# Antibody substitutions at the interface with SdhE

The starting design is an antibody Fv that sits across helices and loops of the FAD assembly factor SdhE from Sphingomonadales, mostly through its heavy chain. All structures and binding effects here come from computation, not experiment.

Target: MNDNDSPAHRLARMKFRAWHRGTREADYMIGCFFDTRHAGWDAAALDWFERLLEEDDVDIMAWALGTQPVPAAFEGPEMDAMRRLDYVDIPR

Starting design: VH: QVQLVQSGAEVKKPGSSVKVSCKASGYNFFVLAIHWVRQAPGQGLEWMGEIFIAIGDTDYNQRFKGRVTITADESTSTAYMELSSLRSEDTAVYYCARYDFSEGVSKLIWGQGTLVTVSS VL: DIVMTQTPLSLSVTPGQPASISCRSSQSLDDDYSPTKLHWYLQKPGQSPQLLIYEASNRLSGVPDRFSGSGSGTDFTLKISRVEAEDVGVYYCMQDKRDSLTFGQGTKLEIK

Modelled complex:
């Protein structure tokens, strides 16, 4: 059994990746979204977000800001919530 | 289309302060940073700092820490950069800039620049 | 703080000849989780800087294919295969990896 695949390790890895995008703009967008929403996510929403983290920040930011259309693979209630932009907050 | 419109040119005496404004238009919402960059005559580009307008979070180039203050008024979508204790070396064009993501690439869009001249 | 160093600071080039500009960062601009945070800008006389190359090697749409970027880690190069009169201006490398934006000193390109 690989300890890196435990639920707690998965969440810690997702949080780290969300907050370490490489620019403050992307960190705030993606990191704040994870921190404020993940507790309410089911397994499918967690899988959705883990797939989102593999995408380029320019694309994620454009989808969230509404400056490019969301691809079918990422459409859904989680992306709708991300596009509301009501979760951006002061960094820790 | 996002546009950044800056206040007009200023002439200042050494020891005074200047406050440059940058109004963002084309969007109603500002979760992204406004960056401030200056360029002295014949010199390169120098990042001064940033503010996230919606939350007022700031970060400064340490070379300007203590002399630069960046603020914002979300209700008018306007950021401000104030530089105090001006010296002749502060003569420069001051730009605001912000990231745009609409063309599948992360790129800075720039205000038109504000010339600040510091002279006796 | 990431220091960006460009060489040369000035180029004078005969039209039709190549040009090459080097940029070195004091820290790696690569990351396991994101593209290389190195970009090339051109500031034409009297204008704001404009993006040419993003993420080390990607040409912005509308930029002529005579411009190319390469490199990784701490060493990056912008090449112009055949310089034209419209290419005059100052070229800057810029990093946006965390905390700040930092520009190289600029390379002024002139036509001989």
């Amino acid at each position: 059994m690989n300890d890196n695949d435990s639920p707690a390790h998965r969440l810690a890895r997702m949080k780290f990746r969300a907050w370490h995008r490489g620019t403050r703009e992307a960190d705030y967008m993606i990191g704040c979204f994870f921190d404020t929403r993940h507790a309410g996510w089911d397994a499918a929403a967690l899988d959705w977000f883990e797939r989102l983290l593999e995408e380029d920040d320019v694309d994620i930011m454009a989808w969230a800001l509404g400056t490019q259309p969301v691809p079918a693979a990422f459409e859904g209630p989680e992306m709708d919530a991300m596009r509301r932009l009501d979760y951006v907050d002061i960094p820790r | 289309q996002v546009q950044l419109v800056q206040s007009g040119a200023e002439v200042k005496k050494p020891g005074s302060s200047v406050k440059v404004s940058c109004k963002a238009s084309g969007y109603n919402f500002f979760v992204l940073a406004i960056h401030w960059v200056r360029q002295a005559p014949g010199q390169g580009l120098e990042w001064m700092g940033e503010i996230f307008i919606a939350i007022g979070d700031t970060d400064y180039n340490q070379r300007f820490k203590g002399r630069v203050t960046i603020t914002a008024d979300e209700s008018t979508s306007t950021a401000y950069m104030e530089l105090s204790s001006l010296r002749s070396e502060d003569t420069a064009v001051y730009y605001c800039a912000r990231y745009d993501f609409s063309e599948g690439v992360s790129k800075l869009i720039w205000g038109q620049g504000t010339l600040v001249t510091v002279s006796s | 703080d990431i220091v960006m160093t460009q060489t040369p600071l000035s180029l004078s080039v005969t039209p039709g000849q190549p040009a090459s500009i080097s940029c070195r960062s004091s820290q790696s601009l690569d990351d396991d989780y994101s593209p290389t945070k190195l970009h090339w800008y051109l500031q034409k006389p009297g204008q704001s800087p404009q993006l040419l190359i993003y993420e080390a090697s990607n040409r912005l749409s509308g930029v002529p294919d005579r411009f190319s970027g390469s490199g990784s880690g701490t060493d990056f190069t912008l090449k112009i295969s055949r310089v034209e009169a419209e290419d005059v201006g100052v070229y800057y490398c810029m990093q946006d990896k965390r905390d700040s934006l930092t520009f190289g000193q600029g390379t002024k390109l002139e036509i001989k």

H: and L: mark the antibody's heavy and light chains, each numbered sequentially; unprefixed residues belong to the target.

H:Glu50 and H:Asp57 form salt bridges with Arg24, H:His35 hydrogen-bonds to Glu25, and H:Phe52 lies against Arg24, Glu25 and Tyr28. H:Phe101 covers a nonpolar helical patch, while H:Val31 meets Leu85 and Val88. Each round changes the parent sequence, meaning the best design so far.

## 1. H: valine 105 to isoleucine

H:Val105, in CDR-H3, only grazes Val58. The predicted verdict on isoleucine is neutral. The larger side chain still just brushes Val58, and neighboring H:Ser106 loses its packing there.

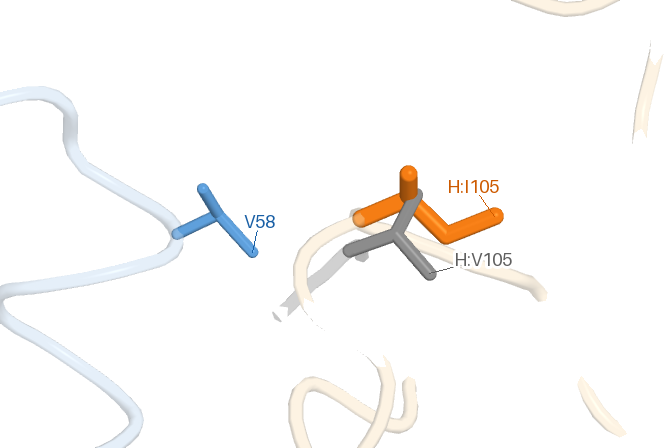
H: valine 105 (gray) to isoleucine (orange), with target Val58 (blue). Here and below, any dashes link polar atoms that lie close in one sampled model; some don't hold up in repeat predictions, and the text doesn't count them.

## 2. L: tyrosine 33 to aspartate

L:Tyr33, in CDR-L1, rests against Phe16. With aspartate, the target is expected to be bound about as well as by the parent sequence. Aspartate finds no steady partner and H:Ser106 loosens from Val58, suggesting that neither contact contributes much.

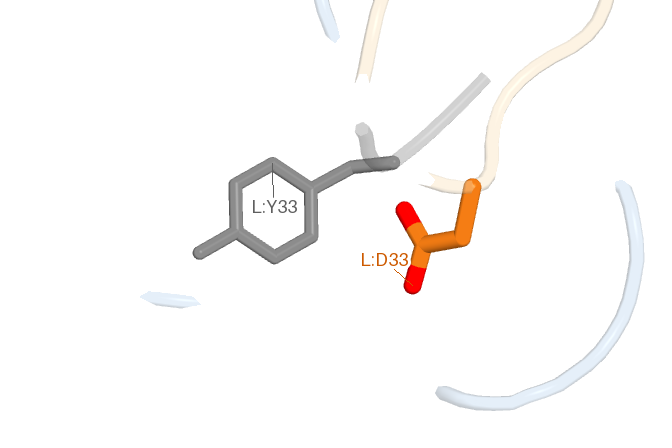
L: tyrosine 33 to aspartate, with the old binder overlaid on the new pose and no target residue near enough to draw.

## 3. H: valine 105 to methionine

Methionine puts a longer, flexible chain where H:Val105 skims Val58. It produces no net change in predicted binding. Its contact remains marginal, so length apparently buys little here. H:Ser106 comes away from Val58, and L:Tyr33 from Phe16.

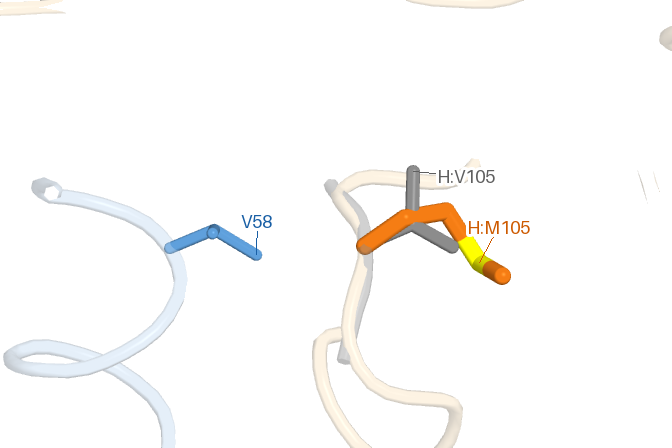
H: valine 105 to methionine, beside Val58.

## 4. H: serine 102 to threonine

H:Ser102, in CDR-H3, lies against Thr67 and makes a backbone hydrogen bond with Gln68. Threonine is computed to be neutral. The bond survives, which may matter more than the packing lost here and between H:Ser106 and Val58.

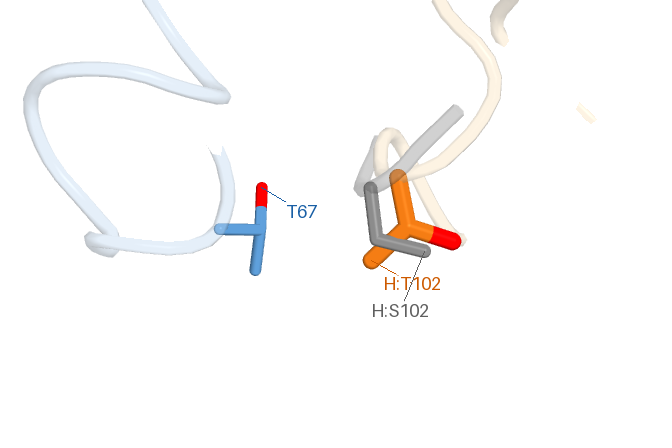
H: serine 102 to threonine, beside Thr67.

## 5. H: phenylalanine 101 to tyrosine

H:Phe101, in CDR-H3, covers Val58, Met61, Ala62 and Leu65. With tyrosine, the target is predicted to be bound far better, and this variant becomes the parent sequence.

The ring keeps the whole patch, while the residue adds a hydrogen bond to Glu25 and a backbone hydrogen bond with Thr67. H:Ala33 also gains a backbone hydrogen bond to Glu25, although H:Ser106 eases off Val58. The hydroxyl probably lets one side chain serve both a greasy surface and the carboxylate beside it.

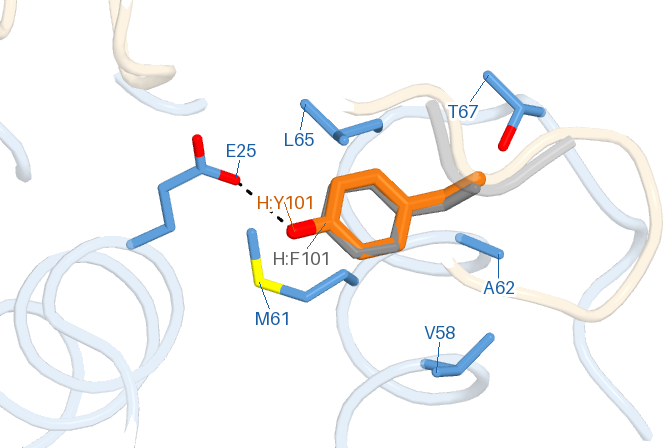
H: phenylalanine 101 to tyrosine, among Glu25, Val58, Met61, Ala62, Leu65 and Thr67.

## 6. H: serine 102 to asparagine

Asparagine brings an amide to where H:Ser102 meets Thr67 and Gln68. Modelled binding shows no net change. The new residue only brushes both partners, so close contact here seems dispensable.

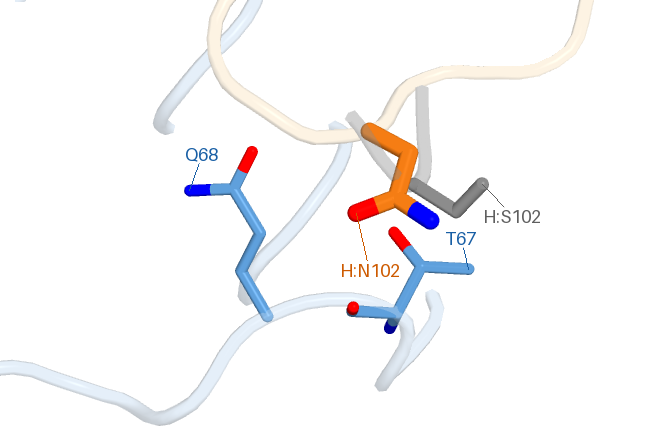
H: serine 102 to asparagine, near Thr67 and Gln68.

## 7. H: aspartate 57 to tyrosine

H:Asp57, in CDR-H2, pairs with Arg24 and now also hydrogen-bonds to Tyr28. The computed verdict is neutral. Tyrosine lies against Arg24 and hydrogen-bonds to it, plausibly compensating for the lost salt bridge and Tyr28 bond.

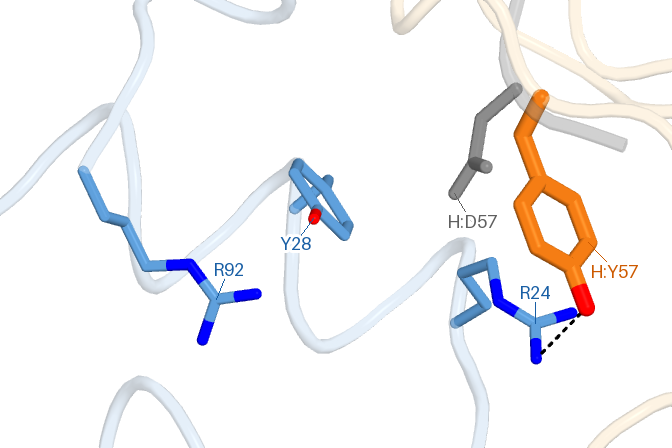
H: aspartate 57 to tyrosine, with Arg24, Tyr28 and Arg92.

## 8. H: tyrosine 99 to aspartate

H:Tyr99, in CDR-H3, makes only glancing contact with Glu25. Following the substitution, binding is expected to be far worse. No reliable pose emerges, so any explanation is tentative: aspartate may repel Glu25, or the ring may be needed to support the loop.

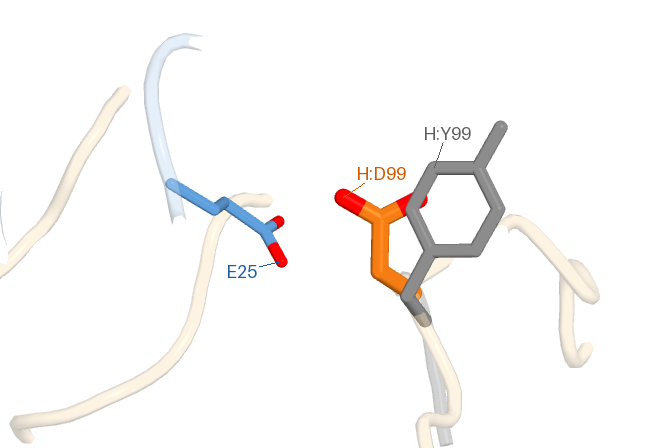
H: tyrosine 99 to aspartate, overlaid on the parent pose near Glu25.

## 9. H: serine 106 to phenylalanine

H:Ser106, in CDR-H3, now just reaches Val58. Phenylalanine produces a large loss in predicted binding.

The ring presses against the target's Thr23, Asp57 and Val58. Meanwhile, H:Tyr101 loses its backbone bond with Thr67, H:Ser102 its packing there, and H:Asp57 its bond to Tyr28. A rigid ring may make room for itself at the expense of better contacts.

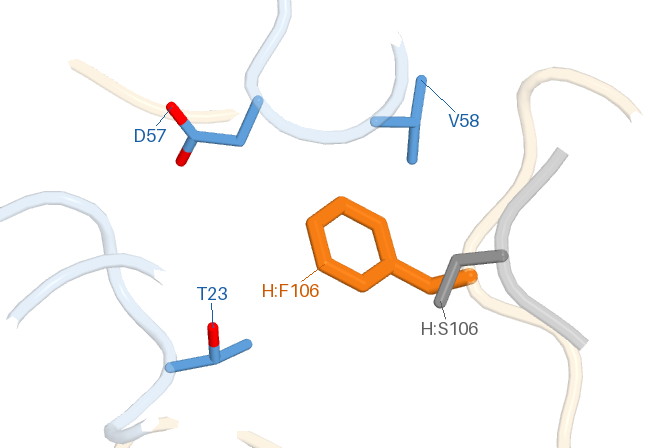
H: serine 106 to phenylalanine, with target Thr23, Asp57 and Val58.

## 10. H: asparagine 28 to glycine

H:Asn28, in CDR-H1, has no steady target contact. With glycine, the target is predicted to be bound better, and the substitution is carried forward.

Glycine merely grazes Leu65, but nearby H:Phe30 now settles against Asp89. The benefit is probably indirect, since glycine allows backbone shapes that could seat the loop better.

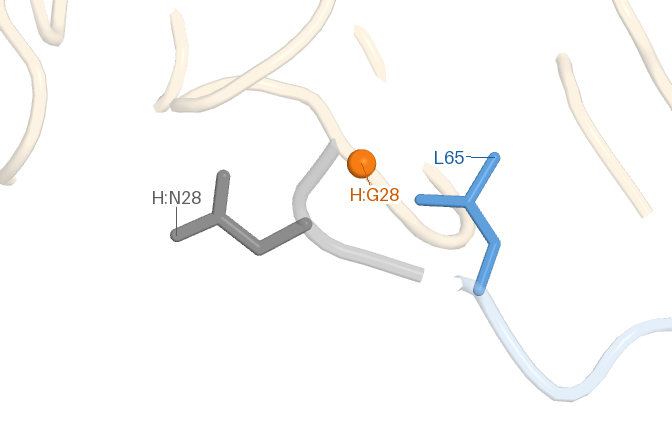
H: asparagine 28 to glycine, near Leu65.

## 11. H: aspartate 59 to tryptophan

H:Asp59, in CDR-H2, lightly touches Arg24. Tryptophan is modelled as neutral. Its ring rests on Arg24, but H:Asp57 loses its salt bridge and H:Phe30 leaves Asp89, so gains and losses may cancel.

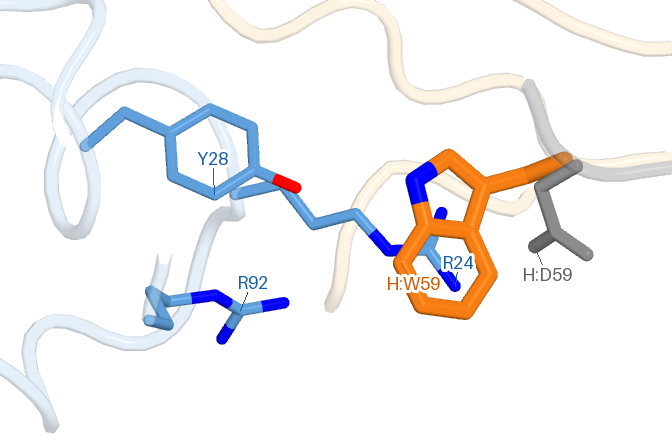
H: aspartate 59 to tryptophan, with Arg24, Tyr28 and Arg92.

## 12. H: phenylalanine 30 to leucine

H:Phe30, in CDR-H1, leans on Asp89. With leucine, expected binding roughly matches the parent sequence. Leucine makes no lasting contact and H:Ala54 leaves Val88, while H:Tyr101 gains packing against Glu25. The ring at position 30 appears optional.

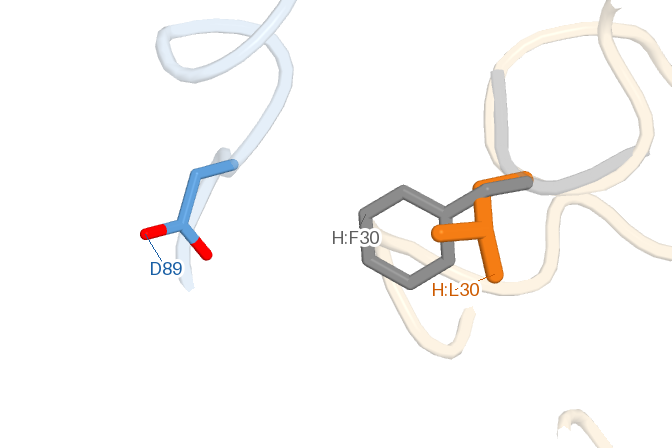
H: phenylalanine 30 to leucine, near Asp89.

## 13. H: serine 102 to threonine

This substitution recurs with H:Tyr101 and H:Gly28 in place, and with serine still contacting Thr67 and Gln68. It produces no net change in computed binding. Threonine keeps both the packing and the backbone bond, and its methyl group seems to add nothing.

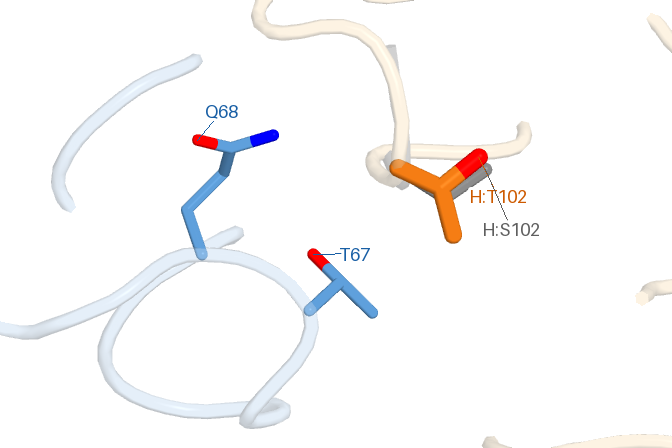
H: serine 102 to threonine, with Thr67 and Gln68.

## 14. H: glutamate 103 to arginine

H:Glu103, in CDR-H3, skims Gln68. Reversing its charge is predicted to destabilize binding. Arginine also only skims Gln68, but H:Ser102 loses its backbone bond there and H:Phe30 slips off Asp89. Similar losses are tolerated in other rounds, so the contacts alone do not explain this result.

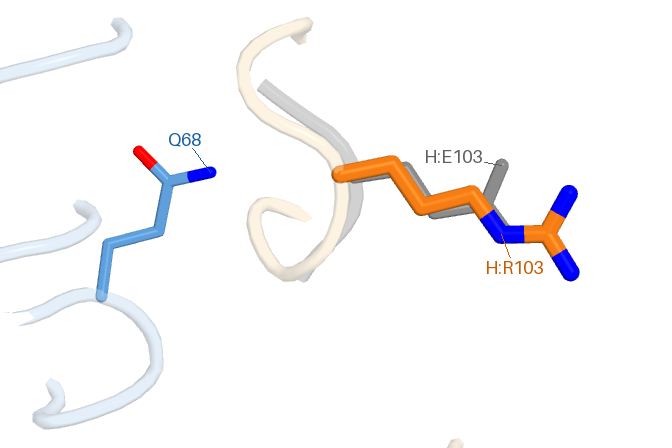
H: glutamate 103 to arginine, beside Gln68.

## 15. H: serine 106 to arginine

Arginine brings length and positive charge to where H:Ser106 brushes Val58. The target is expected to be bound better, and this variant becomes the parent sequence.

H:Arg106 lies along Thr23 and forms a salt bridge with Glu25, which H:Tyr99 now also rests against. Phenylalanine reaches Thr23 too, so the difference likely lies in arginine's flexibility and complementary charge.

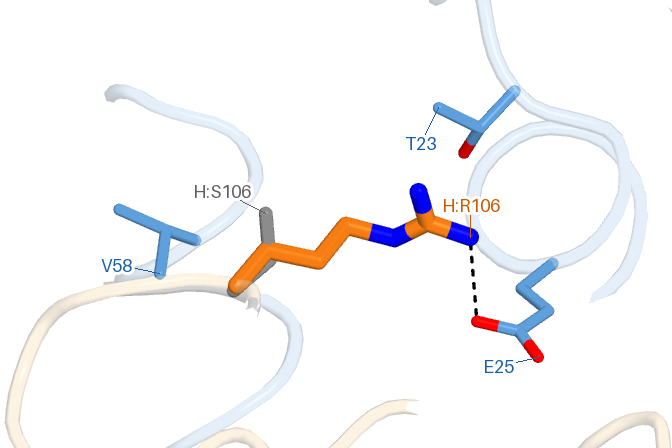
H: serine 106 to arginine, with Thr23, Glu25 and Val58.

## 16. H: phenylalanine 30 to tyrosine

Tyrosine adds a hydroxyl to the ring that sits against Asp89. Predicted binding is essentially unchanged. The new ring only grazes Val88 and Asp89, which fits a tolerant, peripheral position.

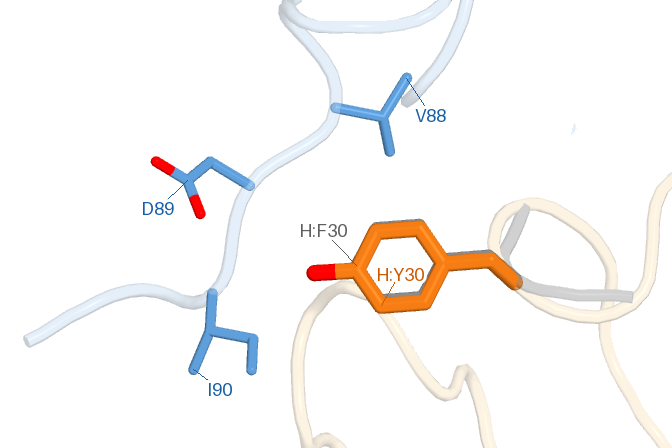
H: phenylalanine 30 to tyrosine, near Val88, Asp89 and Ile90.

## 17. H: tyrosine 101 to asparagine

H:Tyr101 covers the nonpolar patch and bonds with Glu25 and Thr67. The computed verdict on asparagine is strongly destabilizing for binding. The variant cannot be placed with confidence, leaving its contacts unknown. A short amide presumably cannot both cover the patch and reach Glu25.

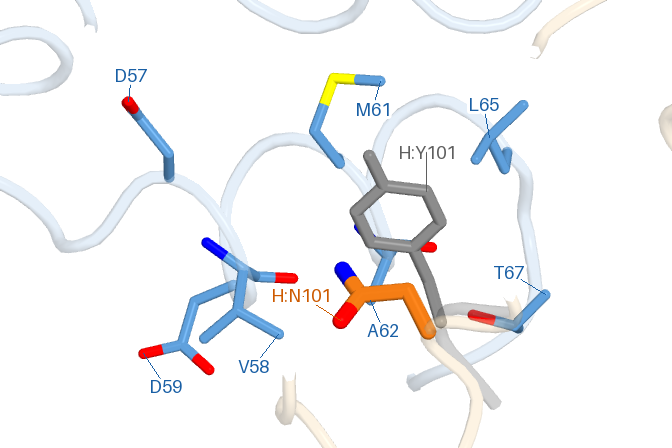
H: tyrosine 101 to asparagine, overlaid on the parent pose near Val58, Met61, Ala62, Leu65 and Thr67.

## 18. H: phenylalanine 52 to tyrosine

H:Phe52, in CDR-H2, lies against Arg24, Glu25 and Tyr28. With tyrosine, the target is predicted to be bound about equally well. The ring keeps the same neighbors, and this hydroxyl apparently finds no partner on the target.

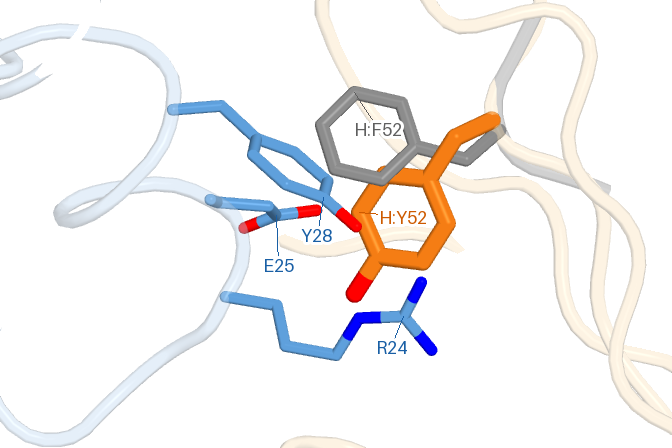
H: phenylalanine 52 to tyrosine, with Arg24, Glu25 and Tyr28.

## What SdhE wants from a binder

The best design comes from round 15 and combines H: asparagine 28 to glycine, H: phenylalanine 101 to tyrosine and H: serine 106 to arginine. It is predicted to bind far better than the start, with a confidently modelled interface.

Final design: VH: QVQLVQSGAEVKKPGSSVKVSCKASGYGFFVLAIHWVRQAPGQGLEWMGEIFIAIGDTDYNQRFKGRVTITADESTSTAYMELSSLRSEDTAVYYCARYDYSEGVRKLIWGQGTLVTVSS VL: DIVMTQTPLSLSVTPGQPASISCRSSQSLDDDYSPTKLHWYLQKPGQSPQLLIYEASNRLSGVPDRFSGSGSGTDFTLKISRVEAEDVGVYYCMQDKRDSLTFGQGTKLEIK

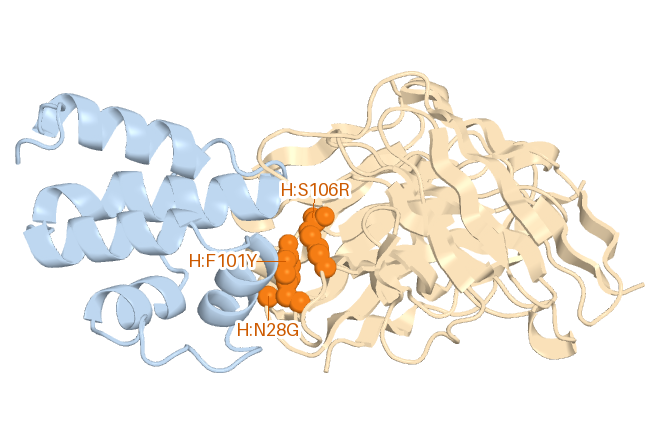
The final complex, with the target pale blue, the binder pale orange and the substituted side chains as orange spheres.

The predictions favor a binder that surrounds Glu25 while covering Val58, Met61, Ala62 and Leu65. H:Tyr101 does both with a ring and a hydroxyl, H:Arg106 supplies a flexible positive charge, and H:Tyr99 adds aromatic packing. Glycine is preferred to asparagine at H:28, perhaps for loop shape. Arg24 is met by the acidic H:Glu50, H:Asp57 and L:Asp99 and by a ring at H:52, although tyrosine serves about as well at H:57.

The predictions argue against aspartate at H:99, a short polar residue at H:101, arginine at H:103 and a rigid nonpolar ring at H:106. The substitutions tried at H:30, H:59, H:102, H:105 and L:33 change little. Overall, they favor giving Glu25 polar partners, with the nonpolar patch kept covered, over simply adding bulk.